Client: My target is an HTH arsR-type domain-containing protein from Actinomycetota: MSIKPVVTQNTTAMTPGSDEGTFPTGPVAGVQQLLVALADPVRLEMVRRLRNTGVPMACAQLYDGINKSTATHHFKTLREAGITERLVIDGQTHQRLRADEVDAAVPGLLDSIVDSANREATARVGS

My starting design is an antibody Fv: VH: EVKLQESGPSLVKPSQTLSLTCSVTGDPVTNNQWSWIRQFPGNRLEYMGFVNVDGIILYNPSLKSRISITRDTSKNQYYLDLNSVTTEDTAVYYCANYYKGYWGQGTTVTVSS VL: DIELTQSPATLSVTPGNSVSISCRASQSSATSSGSSVMFWYQQKSHESPRLLIKYASTLESGIPSRFSGSGSGTDFTLSINSVETEDLAVYFCQQRLLFSFTFGGGTKLEIK

Computed backbone of the complex, before any changes:
């Protein structure tokens, strides 16, 4: 079954993350840790989707073809690097890209990497 | 250099579907995230939704059951369909780039019998 | 949803003076780090809106430096230092955290 993805959200309430622990959102990591966090193809794709959408996304919208525990590890790696943060919207955990914070810490990095990843993704889909 | 231009009918009857086109020049429609926004009489702005680089779509929850946004990469256009319109849908409709300050001129749509 | 209340609704100023426009969110749009997904727009008569400020405080390219934004959490401010006659417009805030992407009701700046 093929389903066209649509990003959805009820707009009732937002709270910081809950059941993955109360891990505080620390500062954006140094450039080396940022690069390590982004070097993984799954994490790069998560960040690309978040940047392309520009809003918090439900966790399940950020990966394909891996199990939830593997995805949770990737989300933790991005959070520990300060690239993303957790939010709970309408009772469902979301990930938010900390684009303004990463841009402040390392200007231009995020957009350059995501723009390149987008071009690669477009080349694969283009016919 | 990026230019956005809305086109479509200026008058639509109640209960019909409002269909608008945004023509994008100076940038491929696949390179950015593109929005529809409307402005009611009295200046109130409402964000309607976007289509992103991947063709993923966001809708404002208040419009979710009535709105459709689509994209045609070969024509470099994206579209708005709003179903079952009423006089309350009378507004100026804008297409816009989500991340940059590029907005079209806007097109006025009146819903009236 | 996040409602945005702008104040004042109308503001009159003599050129050369400075003004501040307030936008208050009904719930926090800030992250745990205090960053905010708040944007500011200018709309002159018979024109489409123009982006001025992104992420509460980042000036958009090409916007005069007399414009600035500040605030976090629920309280945000657009400041115009040394207002010029060309600044006659309606100013809007917008949150981009929740999918409604709510706009404030607008503040009309009049120039004396």
């Amino acid at each position: 079954m093929s389903i066209k993805p649509v990003v959805t959200q009820n707009t009732t309430a937002m709270t910081p993350g809950s059941d993955e622990g109360t891990f505080p959102t620390g500062p954006v990591a140094g450039v080396q840790q940022l690069l390590v966090a982004l070097a993984d193809p799954v994490r790069l794709e998560m960040v690309r989707r978040l940047r392309n959408t520009g809003v918090p996304m439900a966790c399940a919208q950020l990966y394909d073809g891996i199990n939830k525990s593997t995805a949770t590890h990737h989300f933790k790696t991005l959070r520990e690097a300060g690239i993303t943060e957790r939010l709970v919207i309408d009772g469902q955990t979301h990930q938010r890209l900390r684009a303004d914070e990463v841009d402040a810490a390392v200007p231009g990095l995020l957009d350059s990497i995501v723009d390149s990843a987008n071009r690669e993704a477009t080349a694969r889909v283009g016919s | 250099e990026v230019k956005l231009q809305e086109s479509g009918p200026s008058l639509v009857k109640p209960s019909q579907t409002l269909s608008l086109t945004c023509s994008v020049t100076g940038d491929p429609v696949t390179n950015n995230q593109w929005s529809w926004i409307r402005q009611f009489p009295g200046n109130r702005l409402e964000y309607m939704g976007f289509v992103n680089v991947d063709g993923i779509i966001l809708y404002n929850p208040s419009l979710k059951s009535r709105i459709s946004i689509t994209r045609d990469t070969s024509k470099n256009q994206y579209y708005l369909d709003l179903n079952s319109v009423t006089t309350e849908d009378t507004a100026v409709y804008y297409c816009a780039n989500y991340y940059k300050g590029y907005w079209g001129q806007g097109t006025t749509v009146t819903v009236s019998s | 949803d996040i409602e945005l209340t702008q104040s004042p609704a109308t503001l009159s100023v003599t050129p050369g003076n400075s003004v501040s426009i307030s936008c208050r969110a009904s719930q926090s749009s800030a992250t745990s780090s205090g960053s905010s997904v708040m944007f500011w727009y200018q709309q002159k008569s018979h024109e489409s809106p123009r982006l001025l400020i992104k992420y509460a405080s980042t000036l958009e390219s090409g916007i005069p430096s007399r414009f600035s934004g500040s605030g976090s959490g629920t309280d945000f401010t657009l400041s115009i230092n040394s207002v010029e006659t060309e600044d006659l417009a309606v100013y809007f805030c917008q949150q981009r955290l929740l999918f409604s992407f709510t706009f404030g009701g607008g503040t009309k700046l009049e120039i004396k």

How does it sit?

Consultant: Every structure and binding effect here is computed, not measured. Numbering is sequential along each chain; binder residues carry HC (heavy chain) or LC (light chain), and the rest are the target's.

The HC loops gather around target Arg51 to Val55, and HC Asp54 forms a salt bridge with Arg48. CDR-L1 reaches Glu85, Arg96 and Glu101, while CDR-L3 lies against Val55, Pro56 and the target's N-terminal stretch.

Client: What does HC Asn31Leu + HC Asn52Asp + LC Leu97Tyr do?

Consultant: This mutant is predicted to bind more tightly and becomes the current lead. In CDR-H1, leucine meets helical Asn118 and Arg119, where asparagine had no stable partner, plausibly adding nonpolar contact. HC Asp52 loses a backbone hydrogen bond to target Asn52 but adds contact with Thr53. LC Tyr97 leaves Met14 and Pro56 and only grazes Asp19. The pose shifts, and no single mutation can take the credit.

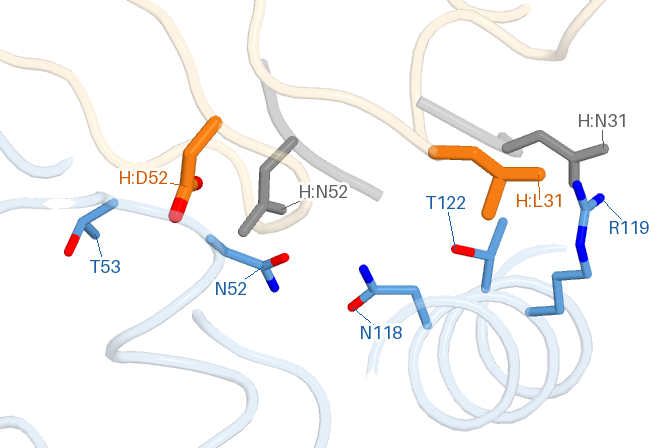
HC Asn52Asp and HC Asn31Leu near target Asn52, Thr53, Asn118 and Arg119, with old side chains gray, new ones orange and target residues blue. Dashes in these pictures mark polar contacts in a single prediction; only those that persist from model to model count as bonds in the text.

Client: And LC Phe99Pro + LC Ser100Tyr?

Consultant: It is expected to be a far weaker binder. LC Phe99 in CDR-L3 rests against Met14, Val55, Pro56 and Ile89, and LC Ser100 brushes Met14; neither replacement holds a contact. Uncovering that hydrophobic patch is a likely cost.

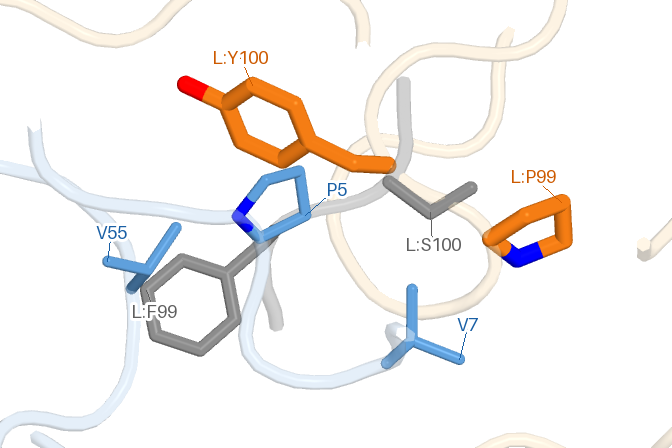
LC Phe99Pro + LC Ser100Tyr near Pro5, Val7 and Val55, with the old binder overlaid on the new pose.

Client: What about HC Leu31Gly + LC Tyr97Arg?

Consultant: By the model, it is much less likely to bind. Glycine surrenders leucine's packing against Asn118 and Arg119, while LC Arg97 trades a faint touch on Asp19 for one on Met14. The lost packing may matter, though the pose also moves.

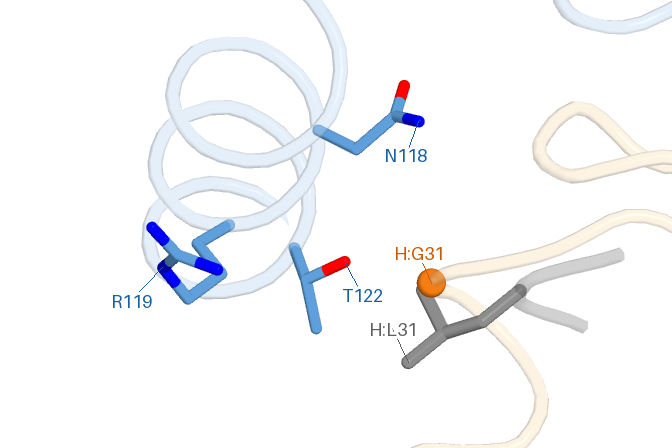
HC Leu31Gly beside Asn118, Arg119 and Thr122.

Client: HC Tyr99Arg alone?

Consultant: Predicted binding is tighter, making this the current lead. In CDR-H3, tyrosine hydrogen-bonds to the backbones of Arg51 and Gly54; arginine loses those bonds and puts positive charge near Arg51. These contacts don't explain the gain.

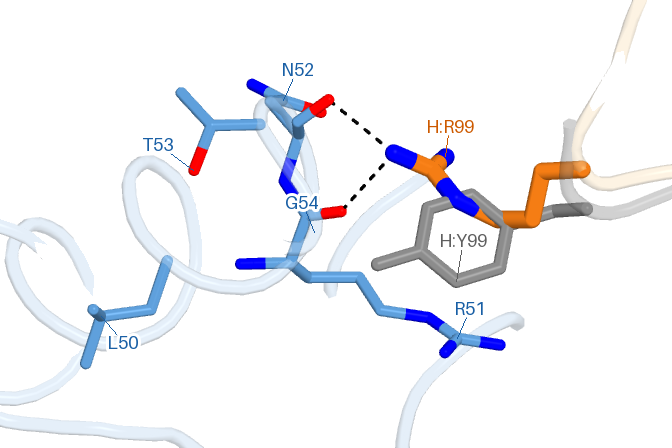
HC Tyr99Arg beside target Arg51, Asn52 and Gly54.

Client: How does HC Phe50Asp + HC Lys100Arg + LC Tyr97Trp fare?

Consultant: Expected binding is about the same, so the current lead stays. HC Arg100 turns a marginal contact with Asp115 into a salt bridge, and LC Trp97 newly meets Met14 and Arg96. HC Asp50, however, loses phenylalanine's contact with Thr53. Gains and losses may cancel.

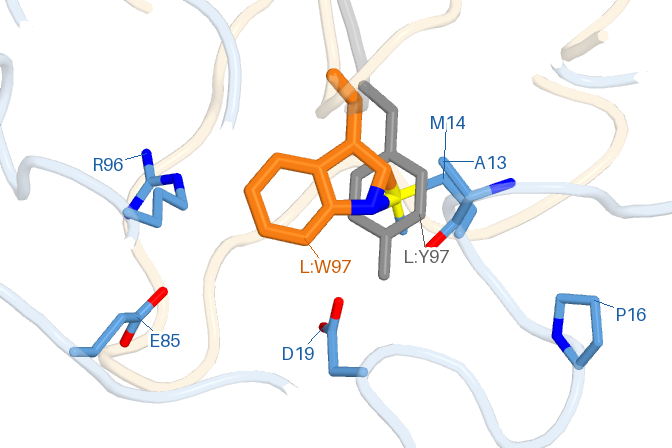
LC Tyr97Trp near Met14, Asp19 and Arg96.

Client: And LC Val37Tyr + LC Phe99Tyr?

Consultant: This is expected to be a stronger binder and becomes the current lead. LC Tyr37 in CDR-L1 lies against Arg96, which valine scarcely reaches. LC Tyr99 keeps the ring contacts with Val55, Pro56 and Ile89 and adds a hydrogen bond to Pro56's backbone. In the shifted pose, LC Tyr97's backbone also bonds to Arg96. Either longer reach or the added hydroxyl could help.

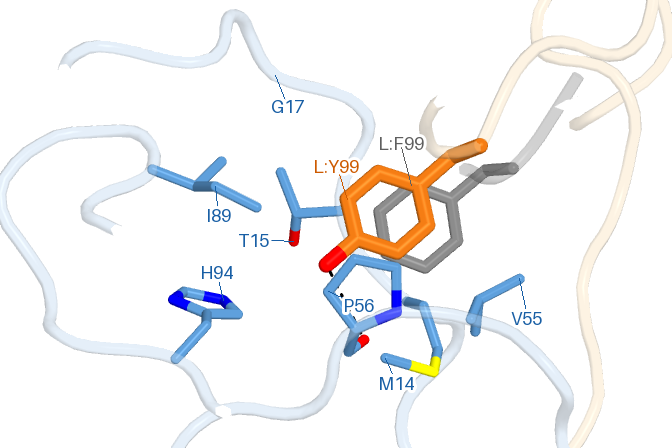
LC Phe99Tyr with Val55, Pro56 and Ile89.

Client: What comes of HC Pro28Ser + LC Ala30Thr?

Consultant: Predicted binding hardly changes, and neither is kept. These CDR-H1 and CDR-L1 positions make no lasting target contact before or after. Elsewhere, HC Arg99 swaps a salt bridge to Asp111, present in the current lead, for a bond to Arg51's backbone.

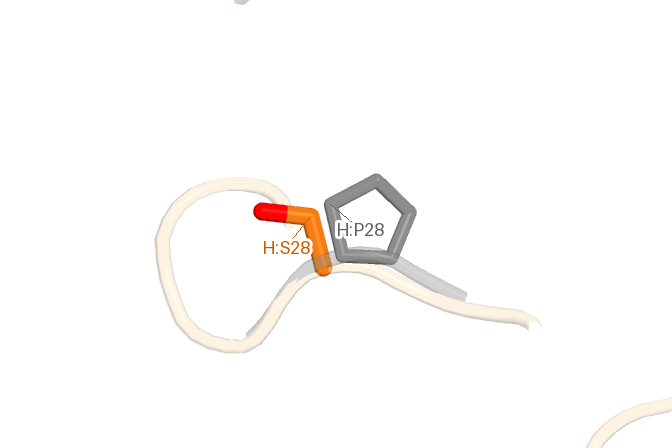
HC Pro28Ser, with no target residue close enough to show.

Client: And HC Pro28Ser + HC Tyr98Leu + LC Ala30Thr?

Consultant: By the model, it is about as likely to bind as the current lead, which stays. HC Tyr98 no longer engages the target, and neither does leucine. HC Arg99 loses its bridges to Asp111 and Asp115, perhaps offset by new hydrogen bonds to target Arg51 and Asn52.

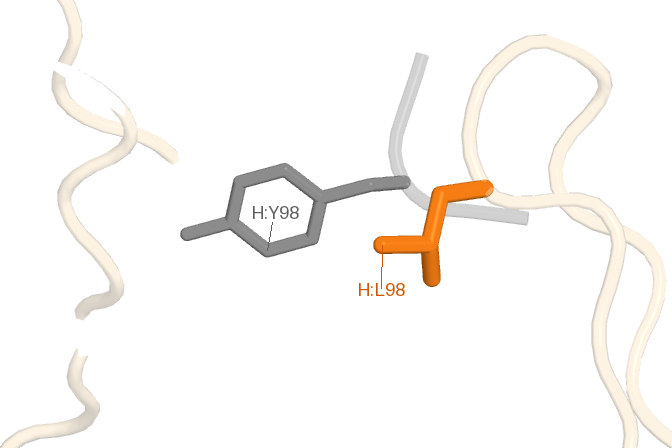
HC Tyr98Leu, with no target residue near enough to draw.

Client: What about HC Leu58Ile + LC Leu98Met + LC Phe101Leu?

Consultant: It is predicted to bind far more weakly. LC Met98 settles more firmly on Pro56 and Ile89, but Val55 loses both LC Phe101's ring and a light touch from HC Leu58. The pose shifts, and poorer coverage of Val55 may be responsible.

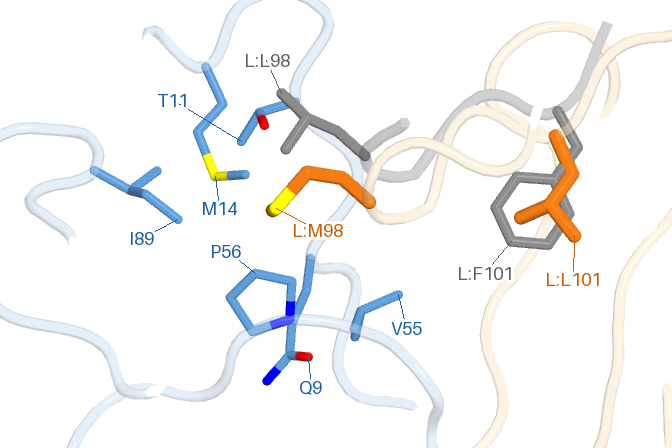
LC Leu98Met and LC Phe101Leu near Val55, Pro56 and Ile89, with the old binder overlaid on the new pose.

Client: HC Asp54Met + HC Gly55Ser + HC Arg99Gln?

Consultant: A weaker binder is expected. HC Met54 lies against Arg48 and Arg49 but cannot keep aspartate's salt bridge. HC Gln99 bonds to Arg51's backbone instead of pairing with Asp111 and Asp115, and HC Ser55 merely grazes Ile3. Losing charge pairing at both sites plausibly hurts.

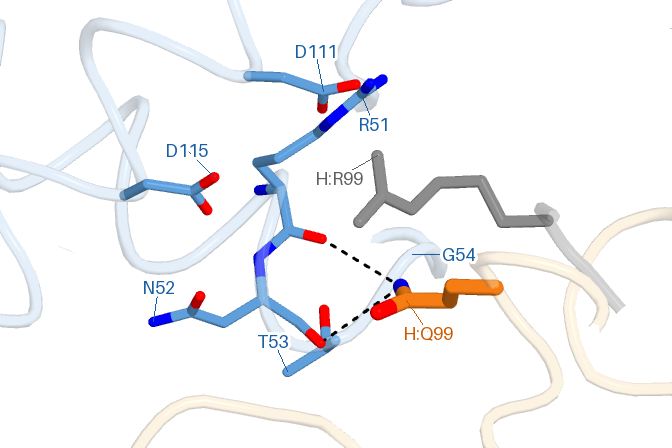
HC Arg99Gln near Arg51, Asp111 and Asp115.

Client: How about HC Thr30Ile + HC Phe50Gly + LC Tyr55Phe?

Consultant: Binding is much less likely, by the model. HC Ile30 improves contact with Thr122 and LC Phe55 stays on Asp100, but HC Gly50 loses Thr53, as do HC Gln33 and HC Ile56. Since the HC Asp50 mutant tolerates losing the ring, glycine's cavity or flexibility may be the trouble, though it isn't isolated.

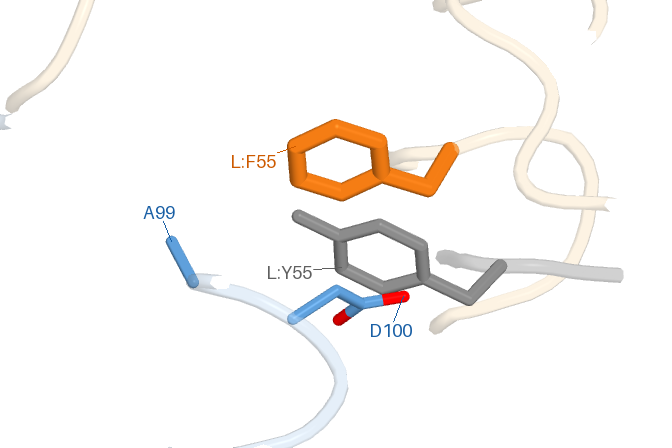
LC Tyr55Phe beside target Ala99 and Asp100.

Client: And HC Gln33Asn + HC Asp52Asn + LC Tyr37Val?

Consultant: The prediction is far weaker binding. The shorter HC Asn33 keeps the bond to target Asn52's backbone but loses Thr53's, and LC Val37 lets go of Arg96. HC Asn52 gains hydrogen bonds to target Asn52 and Thr53, apparently without compensating.

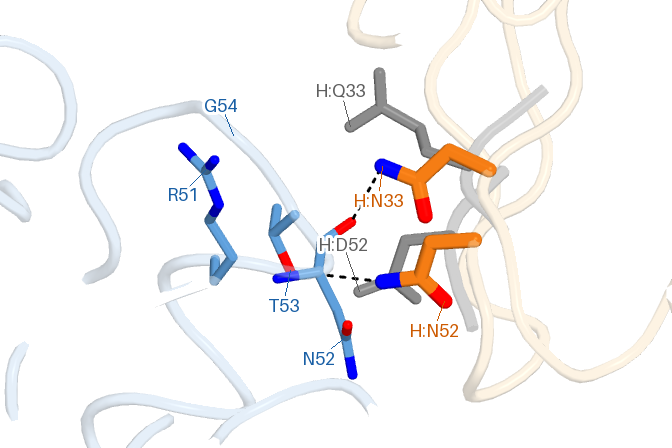
HC Asp52Asn and HC Gln33Asn along target Arg51 to Gly54.

Client: What does LC Ser33Ile + LC Tyr97Leu do?

Consultant: It is expected to bind much more weakly. Isoleucine cannot make serine's hydrogen bond to Glu101, and leucine loses tyrosine's hold on Asp19 and Arg96. LC Tyr99 also slips off Pro56 and Ile89, suggesting those polar contacts help position the LC.

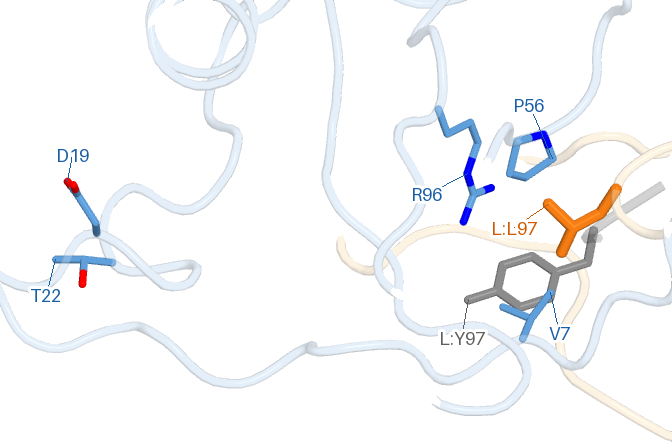
LC Tyr97Leu near Asp19, Pro56 and Arg96.

Client: HC Val53Glu alone?

Consultant: This mutant is predicted to bind more weakly. In CDR-H2, glutamate retains valine's contacts with target Asn52 and Asn118 and adds a salt bridge to Arg51. But the pose shifts and HC Arg99 leaves Asp111 and Asp115, so the rearrangement may cost more than the new pair earns.

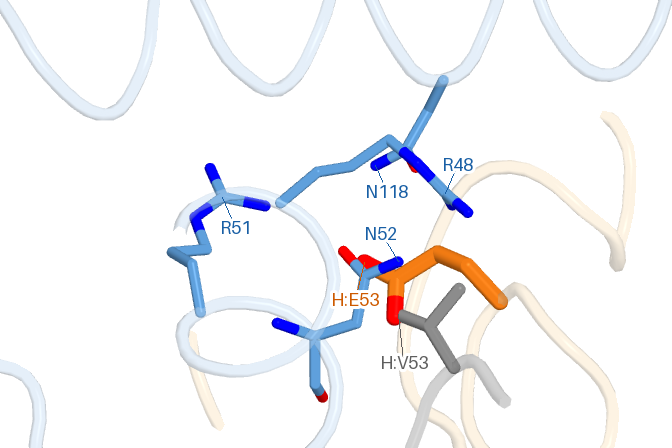
HC Val53Glu among target Arg48, Arg51, Asn52 and Asn118.

Client: And LC Tyr55His?

Consultant: Predicted binding is essentially unchanged, and the current lead stays. In CDR-L2, histidine rests on Asp100 as tyrosine does, suggesting another ring can serve.

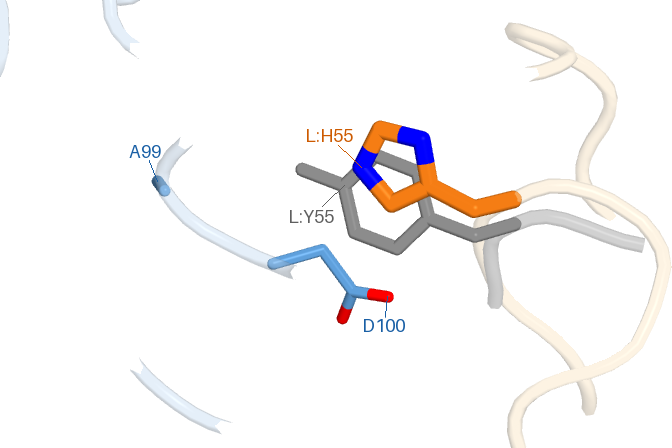
LC Tyr55His beside target Ala99 and Asp100.

Client: Which design comes out best?

Consultant: The one carrying HC Asn31Leu + HC Asn52Asp + HC Tyr99Arg + LC Val37Tyr + LC Leu97Tyr + LC Phe99Tyr. It is predicted to bind far more tightly than the start, with a confidently modelled interface: VH: EVKLQESGPSLVKPSQTLSLTCSVTGDPVTLNQWSWIRQFPGNRLEYMGFVDVDGIILYNPSLKSRISITRDTSKNQYYLDLNSVTTEDTAVYYCANYRKGYWGQGTTVTVSS VL: DIELTQSPATLSVTPGNSVSISCRASQSSATSSGSSYMFWYQQKSHESPRLLIKYASTLESGIPSRFSGSGSGTDFTLSINSVETEDLAVYFCQQRYLYSFTFGGGTKLEIK

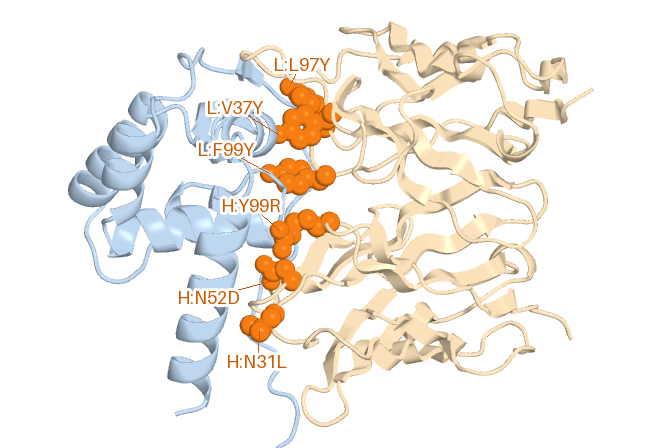
The final complex, with target pale blue, binder pale orange and side chains that differ from the start as orange spheres.

Client: So what does this target want?

Consultant: The predictions favor aromatic cover over Val55, Pro56 and Ile89 from LC Tyr99 and LC Phe101, with LC Tyr37 and LC Tyr97 against Arg96 and small CDR-L1 hydroxyls facing Glu85, Asp100 and Glu101. They also favor nonpolar HC Leu31 and HC Val53 near Asn118, HC Gln33 reaching the backbone of target Asn52 and Thr53, acidic HC Asp54 opposite Arg48, and basic HC Arg99 near Asp111 and Asp115. Only the HC Arg99 and HC Val53 preferences rest on single mutations; the others are inferred from combinations and contacts.

HC positions 28 and 98 and LC positions 30 and 55 appear tolerant. The predictions argue against glutamate at HC 53 and, less directly, glycine at HC 31 or HC 50, proline at LC 99, and stripping rings from CDR-L3.